The target is a rhodanese domain-containing protein from bacteria, and the binder is a 70-residue minibinder.

Target sequence: MVARKTIDELLAQARAGLVRVGPHEARDAIRGGALLIDIRSESQRAADGIVPDAIWFARNVLEWRCDPSCEARDDRVGGLERRLIVMCDAGYQSSLGAATLQQLGFASATDLVGGFQAWRAAGLQVAALVETSETR

Starting binder, the first baseline: QSVKEQLLELARKQGLDVSAVEKIVDKVQANPKLNEKEKLYEIMERLFMFRSRNGVSDYTELVSIIESNQ

The predicted pose of the binder on its target:
Amino acid sequence: MVARKTIDELLAQARAGLVRVGPHEARDAIRGGALLIDIRSESQRAADGIVPDAIWFARNVLEWRCDPSCEARDDRVGGLERRLIVMCDAGYQSSLGAATLQQLGFASATDLVGGFQAWRAAGLQVAALVETSETR
Amino acid sequence: QSVKEQLLELARKQGLDVSAVEKIVDKVQANPKLNEKEKLYEIMERLFMFRSRNGVSDYTELVSIIESNQ
Repeated sequence: MVARKTIDELLAQARAGLVRVGPHEARDAIRGGALLIDIRSESQRAADGIVPDAIWFARNVLEWRCDPSCEARDDRVGGLERRLIVMCDAGYQSSLGAATLQQLGFASATDLVGGFQAWRAAGLQVAALVETSETR
Repeated sequence: QSVKEQLLELARKQGLDVSAVEKIVDKVQANPKLNEKEKLYEIMERLFMFRSRNGVSDYTELVSIIESNQ
């Protein structure tokens, strides 16, 4: 019989392979060519705003938008060597997402400690979500 | 003043259960698998969740405390 794991154990397992970054580390990494991927819901983005330099893939499609083998892949992701930084709202779901991206071959994938909430609380740039035909 | 003392003082200021905050900080600080930076990060994230459940949505001072102690 296989013993179950708690969510804390799954998070610890996912994080064991991650070099997680705080808000200012993430900003510096983005300036150096890393890609910040916002995986929050549309409603969270509408309510709280966005990080202007991030691209958006909702959590439920993240892997398909990144995987080089998928027709749905977004070319902005770049190659497997690209540093991807996953940002959720508070830094939990993004750790699971980042670990999965490493399994897809993005060896440097990681996530943002404290998510969007920590980014905003650190005083880093945010913007209102602007509804245009180009924001998809 | 230690990061723990700063966090407990903030909890008092914001009307949070100080004993509950202390238990969270102590549990993370006791984890031998985390280095000091990782302990600060995990404390911040656990306190985000605790504060959200208790109706405190302003994280500015919490993040400032964590960043100043790295």

Every structure and every verdict below comes from computation, not from an experiment.

What happens when the first mutant carries four swaps: Glu45 to Ser, Phe48 to Tyr, Met49 to Ile and Val63 to Trp? In the baseline, binder Glu45 on helix 3 forms salt bridges with target Arg15 and Arg20, hydrogen-bonds to the backbone of Gly114, and lies against Gly91, Tyr92 and Val113. Its own backbone also hydrogen-bonds to Tyr92. Nearby, Phe48 contacts Gly114, Gln117 and Ala118, and Met49 contacts Tyr92. On helix 4, Val63 rests on Ala121 and Ala122.

Prediction: the mutant is far inferior by the score, and the baseline stays. The model settles on no trustworthy placement, so there are no new contacts to read. One likely reason is that Ser45 has no charge to offer the two target arginines.

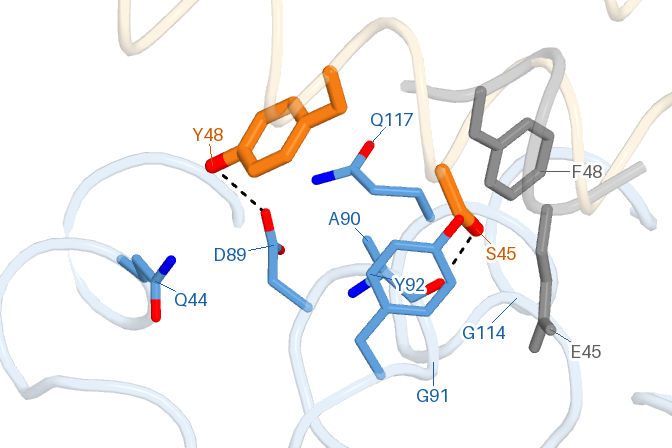
Binder swaps Glu45 to Ser and Phe48 to Tyr, with the old side chains in gray, the new ones in orange, and target residues including Tyr92, Gly114 and Gln117 in blue. The close-ups each come from a single predicted structure, whose polar contacts are dashed; some don't hold up in repeat predictions, and the text doesn't count them.

Can position 45 take the opposite charge? This mutant combines Glu45 to Arg with Tyr41 to Gly, Tyr59 to Phe and Glu67 to Ala. Binder Tyr41, on helix 3, hydrogen-bonds to target Glu25 and to the backbone of Gly22, and touches Gly22 and Val113. Tyr59, in the loop before helix 4, lies on Gln117, and Glu67 on helix 4 hydrogen-bonds to His24.

Prediction: the swaps are expected to hurt badly, so the baseline is unchanged. Again the model gives no reliable pose. Arg45 would bring positive charge toward target Arg15 and Arg20, where like charges should repel, though three other swaps share the blame.

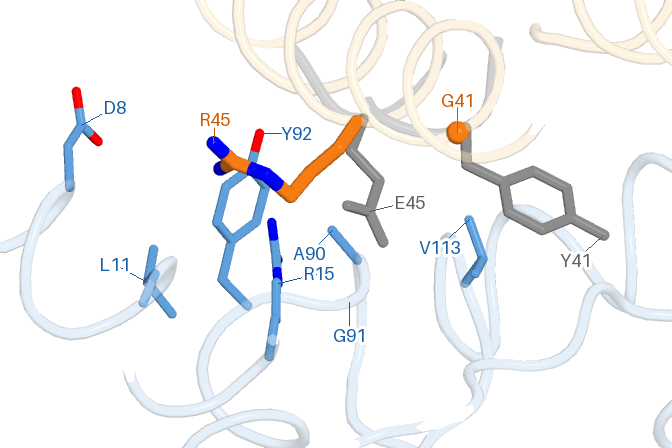
Binder swaps Glu45 to Arg and Tyr41 to Gly, laid onto the baseline's pose, near target Arg15, Tyr92 and Val113.

What if helix 3 becomes less charged and more greasy? The swaps are Lys37 to Tyr, Tyr41 to Ala, Met44 to Phe and Glu45 to Ala. Binder Lys37 makes a salt bridge with target Glu25, and Met44 sits against Val113. Tyr41 and Glu45 hold the contacts already described.

Prediction: the modelled interaction gets much weaker, and the baseline carries on. No dependable pose emerges. The mutant removes both charged partners, Lys37 for Glu25 and Glu45 for the arginines, which probably matters, but the four swaps can't be separated.

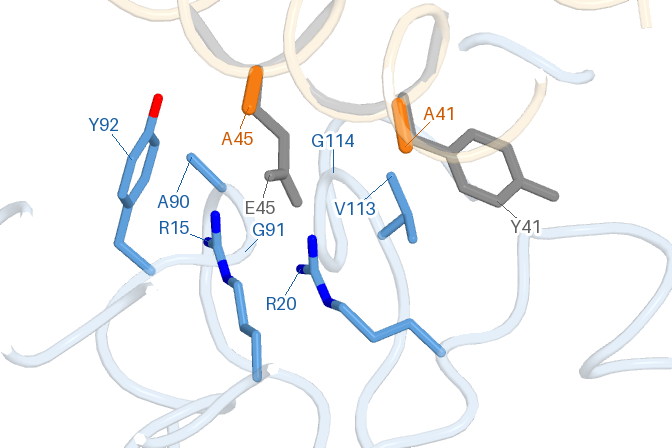
Binder swaps Glu45 to Ala and Tyr41 to Ala, laid onto the baseline's pose, near target Arg15, Arg20, Tyr92 and Val113.

How does helix 3 cope with Arg46 to His plus Phe48 to Gly? Binder Arg46 makes a salt bridge with target Asp8, and its backbone hydrogen-bonds to Tyr92. Phe48 covers Gly114, Gln117 and Ala118.

Prediction: by the score, this mutant is far inferior to the baseline, which is kept. The pose is too uncertain to interpret. Gly48 has no side chain to cover the patch Phe48 occupied, a plausible cause, with His46 as a possible accomplice.

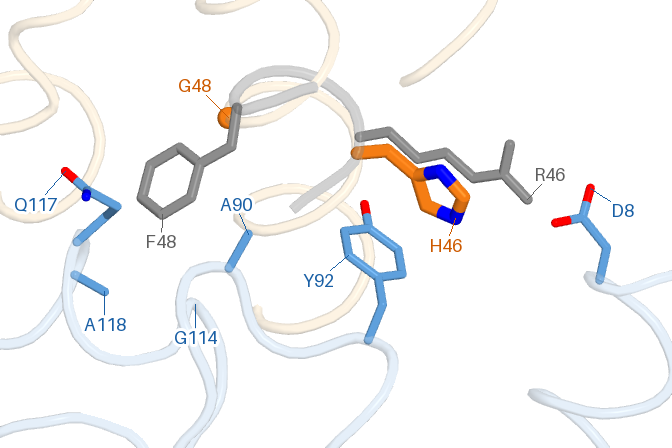
Binder swaps Phe48 to Gly and Arg46 to His, near target Asp8, Tyr92, Gln117 and Ala118.

Is a smaller, partly more polar surface tolerated? Here the swaps are Phe48 to Leu, Thr60 to Ser, Val63 to Asn and Glu67 to Ser. Binder Thr60, on helix 4, only grazes target Ala121. Phe48, Val63 and Glu67 have the roles given above.

Prediction: a large loss is expected, and the baseline holds. The model again offers no pose to trust. Asn63 is polar where Val63 met two target alanines, which may be part of the trouble.

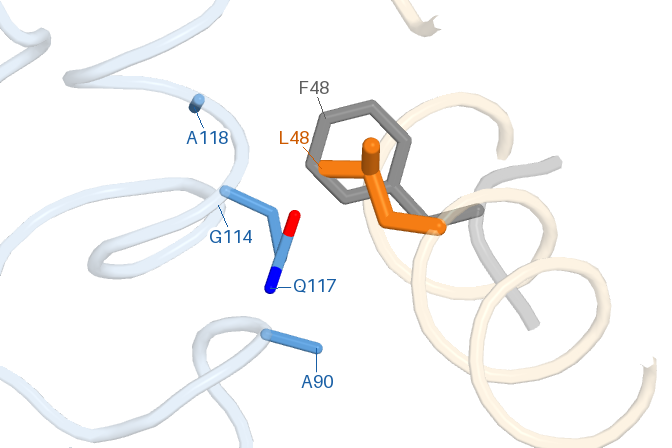
Binder swap Phe48 to Leu, near target Ala90, Gly114, Gln117 and Ala118.

What do two new acids on the interface do? This mutant has Gln29 to Glu, Tyr41 to Asp, Phe48 to Ile and Thr60 to Glu. Binder Gln29, on helix 2, has no lasting contact with the target. Tyr41 has its hydrogen bonds to Glu25 and Gly22, Phe48 its three-residue patch, and Thr60 its light touch on Ala121.

Prediction: the mutant is inferior by the score, though not drastically, and the baseline remains. This time the pose is readable. Glu60 gains a salt bridge with target Arg120, and Ile48 reaches Ala90, Gly114 and Gln117. Asp41 keeps only Val113, however, while Lys37 loses its salt bridge with Glu25 and Glu67 its hydrogen bond to His24. The lost polar contacts may outweigh the new one.

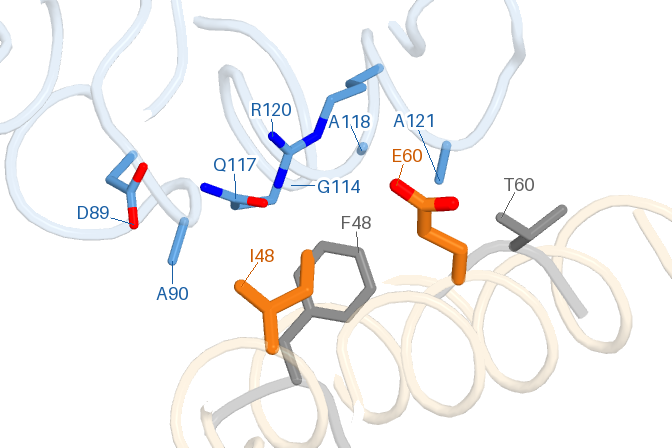
Binder swaps Phe48 to Ile and Thr60 to Glu, near target Ala90, Gln117, Arg120 and Ala121.

Could a greasy residue of similar size stand in for Glu45? The swaps are Glu45 to Leu and Thr60 to Pro. Binder Glu45 still bridges target Arg15 and Arg20, while Thr60 does little more than graze Ala121.

Prediction: the modelled interaction becomes far weaker, so nothing is carried forward. There is no solid pose to examine. Leu45 can't pair with the arginines, a likely factor, although Pro60 might also disturb its helix.

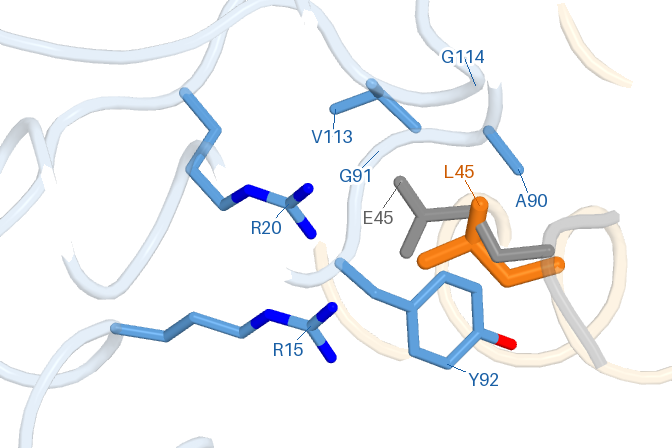
Binder swap Glu45 to Leu, near target Arg15, Arg20, Tyr92 and Gly114.

What if Phe48 to Ile comes with a different partner, Arg51 to Met? Binder Phe48 touches target Gly114, Gln117 and Ala118. Arg51, also on helix 3, has no steady contact with the target.

Prediction: the pair is expected to help greatly, and this mutant becomes the new baseline. Ile48 now touches only Ala118, and Met51 still contacts nothing steadily. Elsewhere, Tyr41 picks up Val21 and Val63 picks up Ala118. These small shifts don't explain so large a gain, and the two swaps can't be told apart.

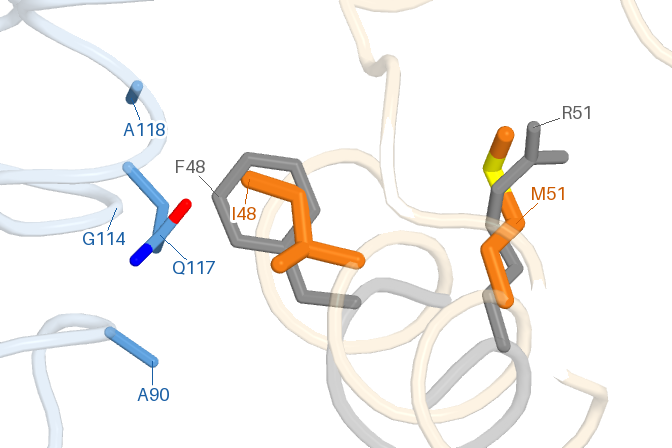
Binder swaps Phe48 to Ile and Arg51 to Met, near target Ala90, Gly114, Gln117 and Ala118.

Does the new Ile48 have to be greasy? The next mutant swaps Ile48 to Lys and Glu67 to Ile. In the baseline, binder Ile48 rests on target Ala118, and Glu67 hydrogen-bonds to His24.

Prediction: far inferior by the score, so the baseline keeps Ile48 and Glu67. The modelled pose falls apart. A charged Lys48 is a poor match for Ala118, which may be the main problem, but Ile67 changes too.

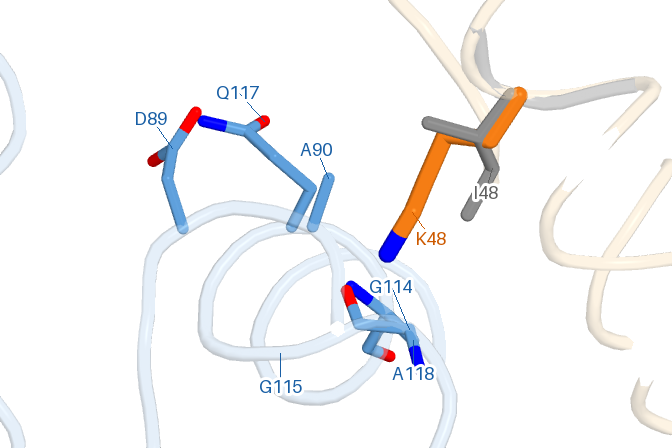
Binder swap Ile48 to Lys, laid onto the baseline's pose, near target Ala90, Gly114, Gln117 and Ala118.

How do four swaps spread over helices 3 and 4 fare: Glu38 to Gln, Tyr41 to Asp, Arg46 to Lys and Glu67 to Leu? Binder Glu38 has no steady contact. Tyr41 touches target Val21, Gly22 and Val113 and hydrogen-bonds to Glu25 and the Gly22 backbone. Arg46 now makes only slight contact with Tyr92, and Glu67 hydrogen-bonds to His24.

Prediction: the modelled interaction gets stronger, and all four swaps enter the baseline. Asp41 keeps just Val113, and Leu67 lightly touches Pro23, His24 and Ala122. In return, the backbone of Lys46 hydrogen-bonds to Tyr92, neighboring Glu42 gains a salt bridge with Arg15, and Ile48 shifts from Ala118 to Gln117. The new salt bridge may help to pay for the lost hydrogen bonds, but no single swap earns the credit.

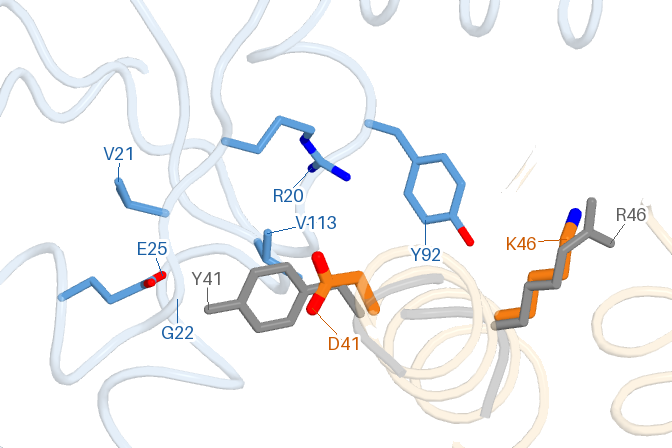
Binder swaps Tyr41 to Asp and Arg46 to Lys, near target Val21, Gly22, Glu25, Tyr92 and Val113.

Are the flanking charges on helix 3 dispensable? This mutant carries Lys37 to Met, Glu42 to Asn, Ile48 to Glu and Tyr59 to Phe. Binder Lys37 pairs with target Glu25 and Glu42 with Arg15, while Ile48 and Tyr59 both lie on Gln117.

Prediction: the swaps are expected to do serious harm, and the baseline survives intact. The model reaches no firm pose. Met37 and Asn42 carry no charge, so neither salt bridge can form, a reasonable though unproven explanation.

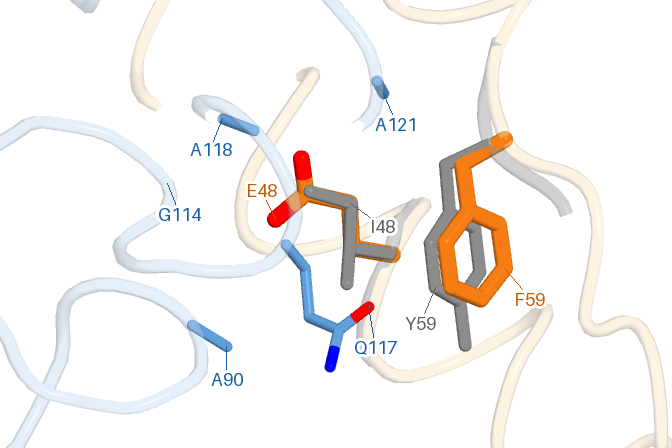
Binder swaps Ile48 to Glu and Tyr59 to Phe, laid onto the baseline's pose, near target Gly114, Gln117 and Ala121.

Can an aromatic ring replace Glu45? The swaps are Lys37 to Leu and Glu45 to Tyr. Binder Lys37 bridges target Glu25, and Glu45 bridges Arg15 and Arg20.

Prediction: this mutant is inferior by a wide margin, and the baseline stands. Once more, no pose is secure enough to read. Both swaps replace a charged residue with an uncharged one opposite a charged partner, which probably costs binding in the model.

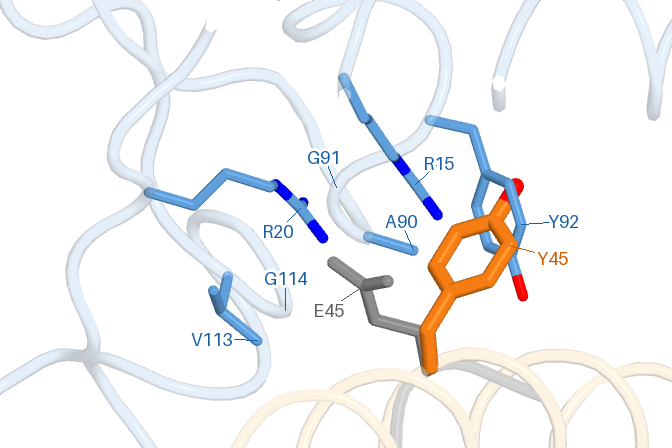
Binder swap Glu45 to Tyr, laid onto the baseline's pose, near target Arg15, Arg20, Tyr92 and Gly114.

What about gentler substitutions? Here they are Lys37 to Arg, Asp41 to Asn, Tyr59 to Met and Val63 to Leu. Binder Lys37 bridges target Glu25, Asp41 touches Val113, Tyr59 lies on Gln117, and Val63 rests on Ala118, Ala121 and Ala122.

Prediction: the modelled interaction weakens greatly, and the baseline is retained. Yet the pose is readable. Arg37 keeps the salt bridge and Asn41 keeps Val113, while Met59 has only faint contact with Gln117 and Ala121. Leu63 loses Ala118, as does Met44. These losses look too modest to explain the size of the drop.

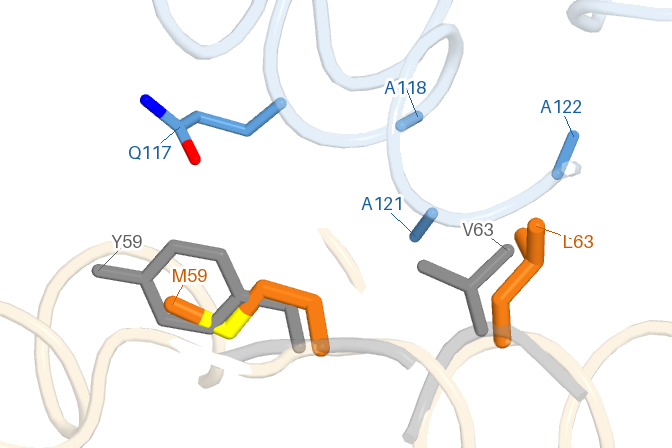
Binder swaps Val63 to Leu and Tyr59 to Met, near target Gln117, Ala118, Ala121 and Ala122.

Does extra grease around the edge make up for losing Glu45? The mutant has Glu45 to Ala, Lys46 to Leu, Ser57 to Ile and Leu67 to Phe. Binder Glu45 bridges target Arg15 and Arg20, and the backbone of Lys46 bonds to Tyr92. Ser57, in the loop, skims Arg120, and Leu67 skims Pro23, His24 and Ala122.

Prediction: a severe loss is expected, leaving the baseline as it is. The pose can't be relied on. Ala45 gives the target arginines no negative partner, the likeliest single weakness among four.

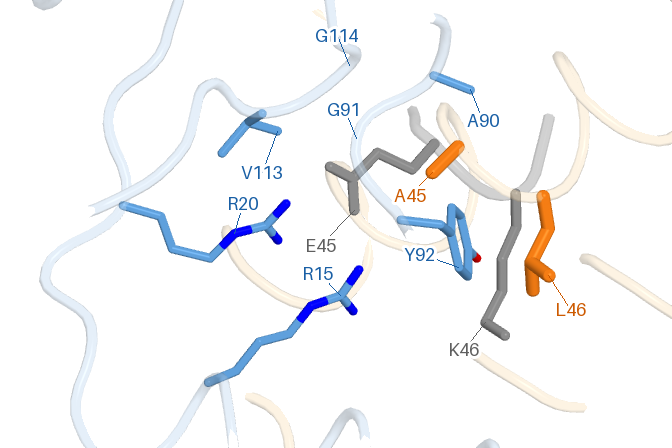
Binder swaps Glu45 to Ala and Lys46 to Leu, near target Arg15, Arg20, Tyr92 and Gly114.

Would a bigger side chain at 63 cover more of the target? The swaps are Tyr59 to Phe and Val63 to Trp. Binder Tyr59 lies on target Gln117, and Val63 on Ala118, Ala121 and Ala122.

Prediction: the pair is inferior by the score, and the baseline is not replaced. Phe59 still covers Gln117, and Trp63 trades Ala118 for Pro23. Lys46 even gains a salt bridge with Asp8. But Lys37 loses its salt bridge with Glu25, and Glu45 loses its backbone bond to Tyr92 and its contact with Val113. Bulky Trp63 may be shifting the helices, though the model doesn't prove it.

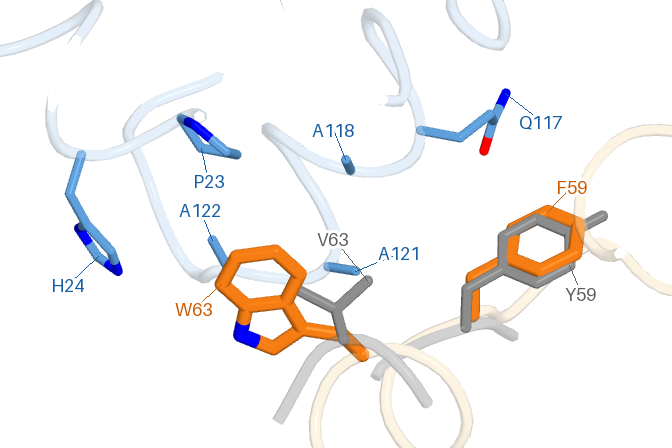
Binder swaps Val63 to Trp and Tyr59 to Phe, near target Pro23, Gln117, Ala121 and Ala122.

Does the loop need its aromatic residue? This mutant pairs Tyr59 to Leu with Thr60 to Glu. Binder Tyr59 covers target Gln117, and Thr60 lightly touches Ala121.

Prediction: the modelled interaction gets weaker, and the baseline goes on unchanged. Leu59 has only a slight hold on Gln117 and Ala121. Glu60 sits more firmly on Ala121, and Met49 gains Ala90, but Val63 loses Ala118. The smaller, non-aromatic Leu59 probably covers Gln117 less well.

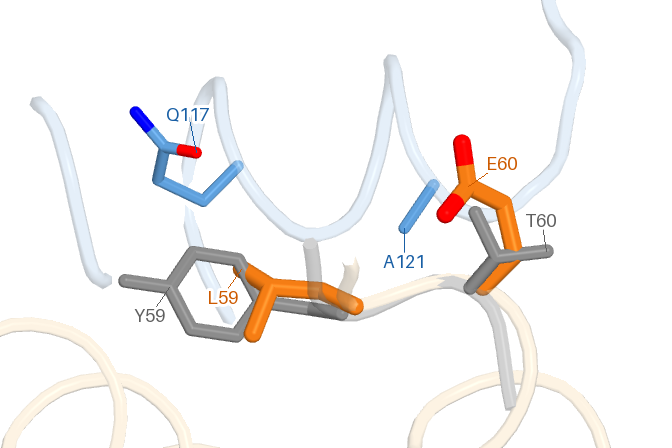
Binder swaps Tyr59 to Leu and Thr60 to Glu, near target Gln117 and Ala121.

What if the charge at 37 is reversed while 67 stays greasy? The swaps are Lys37 to Glu and Leu67 to Met. Binder Lys37 makes its salt bridge with target Glu25, and Leu67 has light contact with Pro23, His24 and Ala122.

Prediction: the mutant is expected to hurt, without collapsing, and the baseline is kept. Met67 sits more firmly on the same three residues, but Glu37 has no steady contact. Two negative charges, binder Glu37 and target Glu25, should repel, which fits the loss.

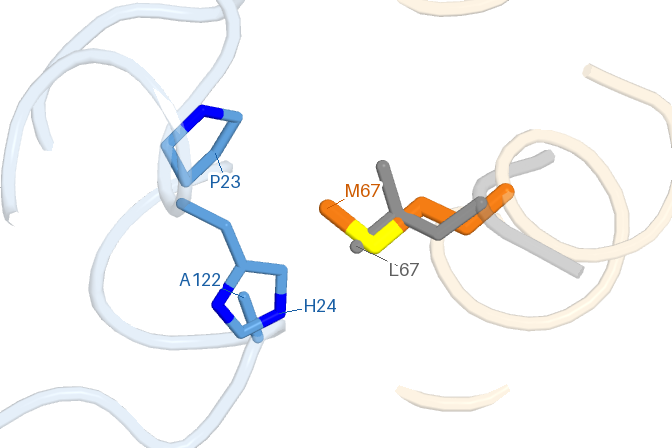
Binder swap Leu67 to Met, near target Pro23, His24 and Ala122.

Can two tyrosines remake the middle of helix 3? The swaps are Glu45 to Tyr, Met49 to Tyr, Tyr59 to Gln and Val63 to Ile. Binder Glu45 bridges target Arg15 and Arg20, Met49 touches Tyr92, Tyr59 lies on Gln117, and Val63 rests on its three alanines.

Prediction: far inferior by the score, so the baseline persists. No credible pose results. Tyr45 lacks the negative charge that suits the arginines, a probable contributor in a crowded set of swaps.

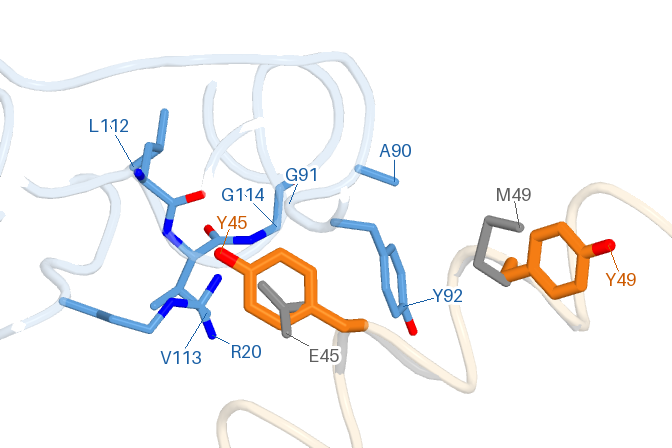
Binder swaps Glu45 to Tyr and Met49 to Tyr, laid onto the baseline's pose, near target Arg20, Tyr92, Val113 and Gly114.

And if four neighbors on helix 3 change together: Glu42 to Asp, Met44 to Leu, Glu45 to Leu and Lys46 to Ala? Binder Glu42 bridges target Arg15, Met44 touches Val113 and Ala118, Glu45 bridges Arg15 and Arg20, and the backbone of Lys46 bonds to Tyr92.

Prediction: the modelled interaction is much weaker, and the baseline is not displaced. The model finds no convincing pose. Asp42 keeps its charge, but Leu45 doesn't, and that loss may weigh most.

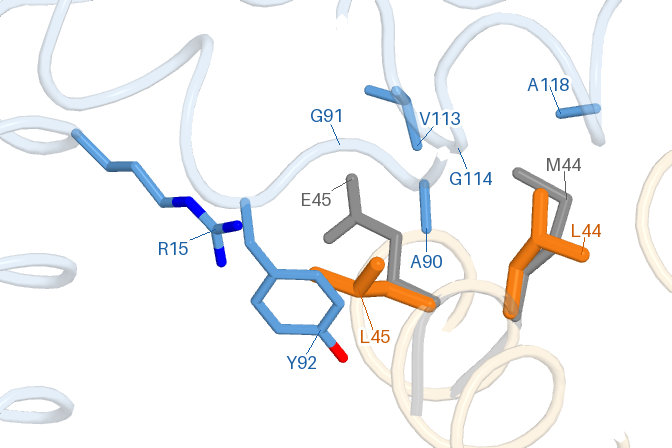
Binder swaps Glu45 to Leu and Met44 to Leu, laid onto the baseline's pose, near target Arg15, Tyr92, Val113 and Ala118.

The overall best is therefore the mutant that added Gln38, Asp41, Lys46 and Leu67 to the earlier Ile48 and Met51. It is predicted to be far superior to the starting binder.

Final binder sequence: QSVKEQLLELARKQGLDVSAVEKIVDKVQANPKLNEKQKLDEIMEKLIMFMSRNGVSDYTELVSIILSNQ

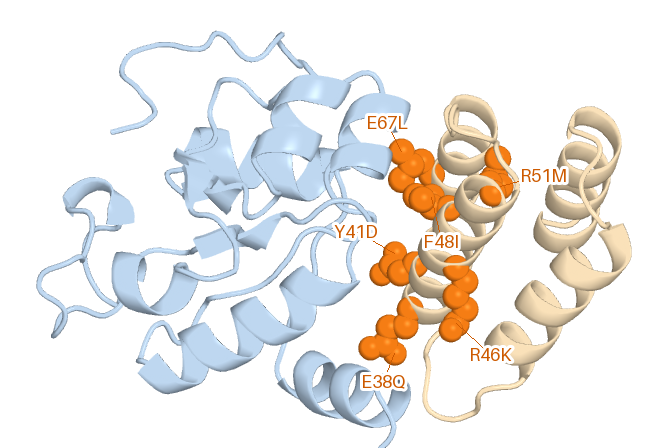
The whole final complex, with the target in pale blue, the binder in pale orange, and the side chains that differ from the start as orange spheres.

What does this target want from a binder? The predictions favor an acid at the center of helix 3. Glu45 faces target Arg15 and Arg20, and every mutant replacing it, whether with a small, greasy, aromatic or positive residue, fares far worse. Other swaps were always present, but the pattern is consistent. Glu42 adds a second partner for Arg15 in the final model.

At 37, a positive charge suits target Glu25. Uncharged or negative replacements all come with losses, and even Arg37, which keeps the salt bridge, sits in a losing set. Keeping Lys is the safer choice.

Position 48 favors Ile near Gln117 and Ala118, but not in every setting, since Ile48 also appears in one losing mutant. Gly, Lys and Glu there all accompany large losses. Met44 and Met49 supply greasy contacts with Val113, Ala118 and Tyr92, and no replacement tried at either position wins.

On the other side, Tyr59 covers Gln117, and Val63 fits against Ala118, Ala121 and Ala122. Polar, larger and similar-sized replacements at 63 all belong to losing mutants, so a compact greasy residue, Val itself, is the best-supported choice. Position 41 is less clear: Asp appears in both a winning and a losing set. Leu67 is acceptable in the best design, but its own contribution is unknown.

Above all, the predictions advise against removing or reversing the charges that face Arg15, Arg20 and Glu25, and against putting a charge at 48. A new contact isn't enough by itself, because several mutants gain one and still lose overall.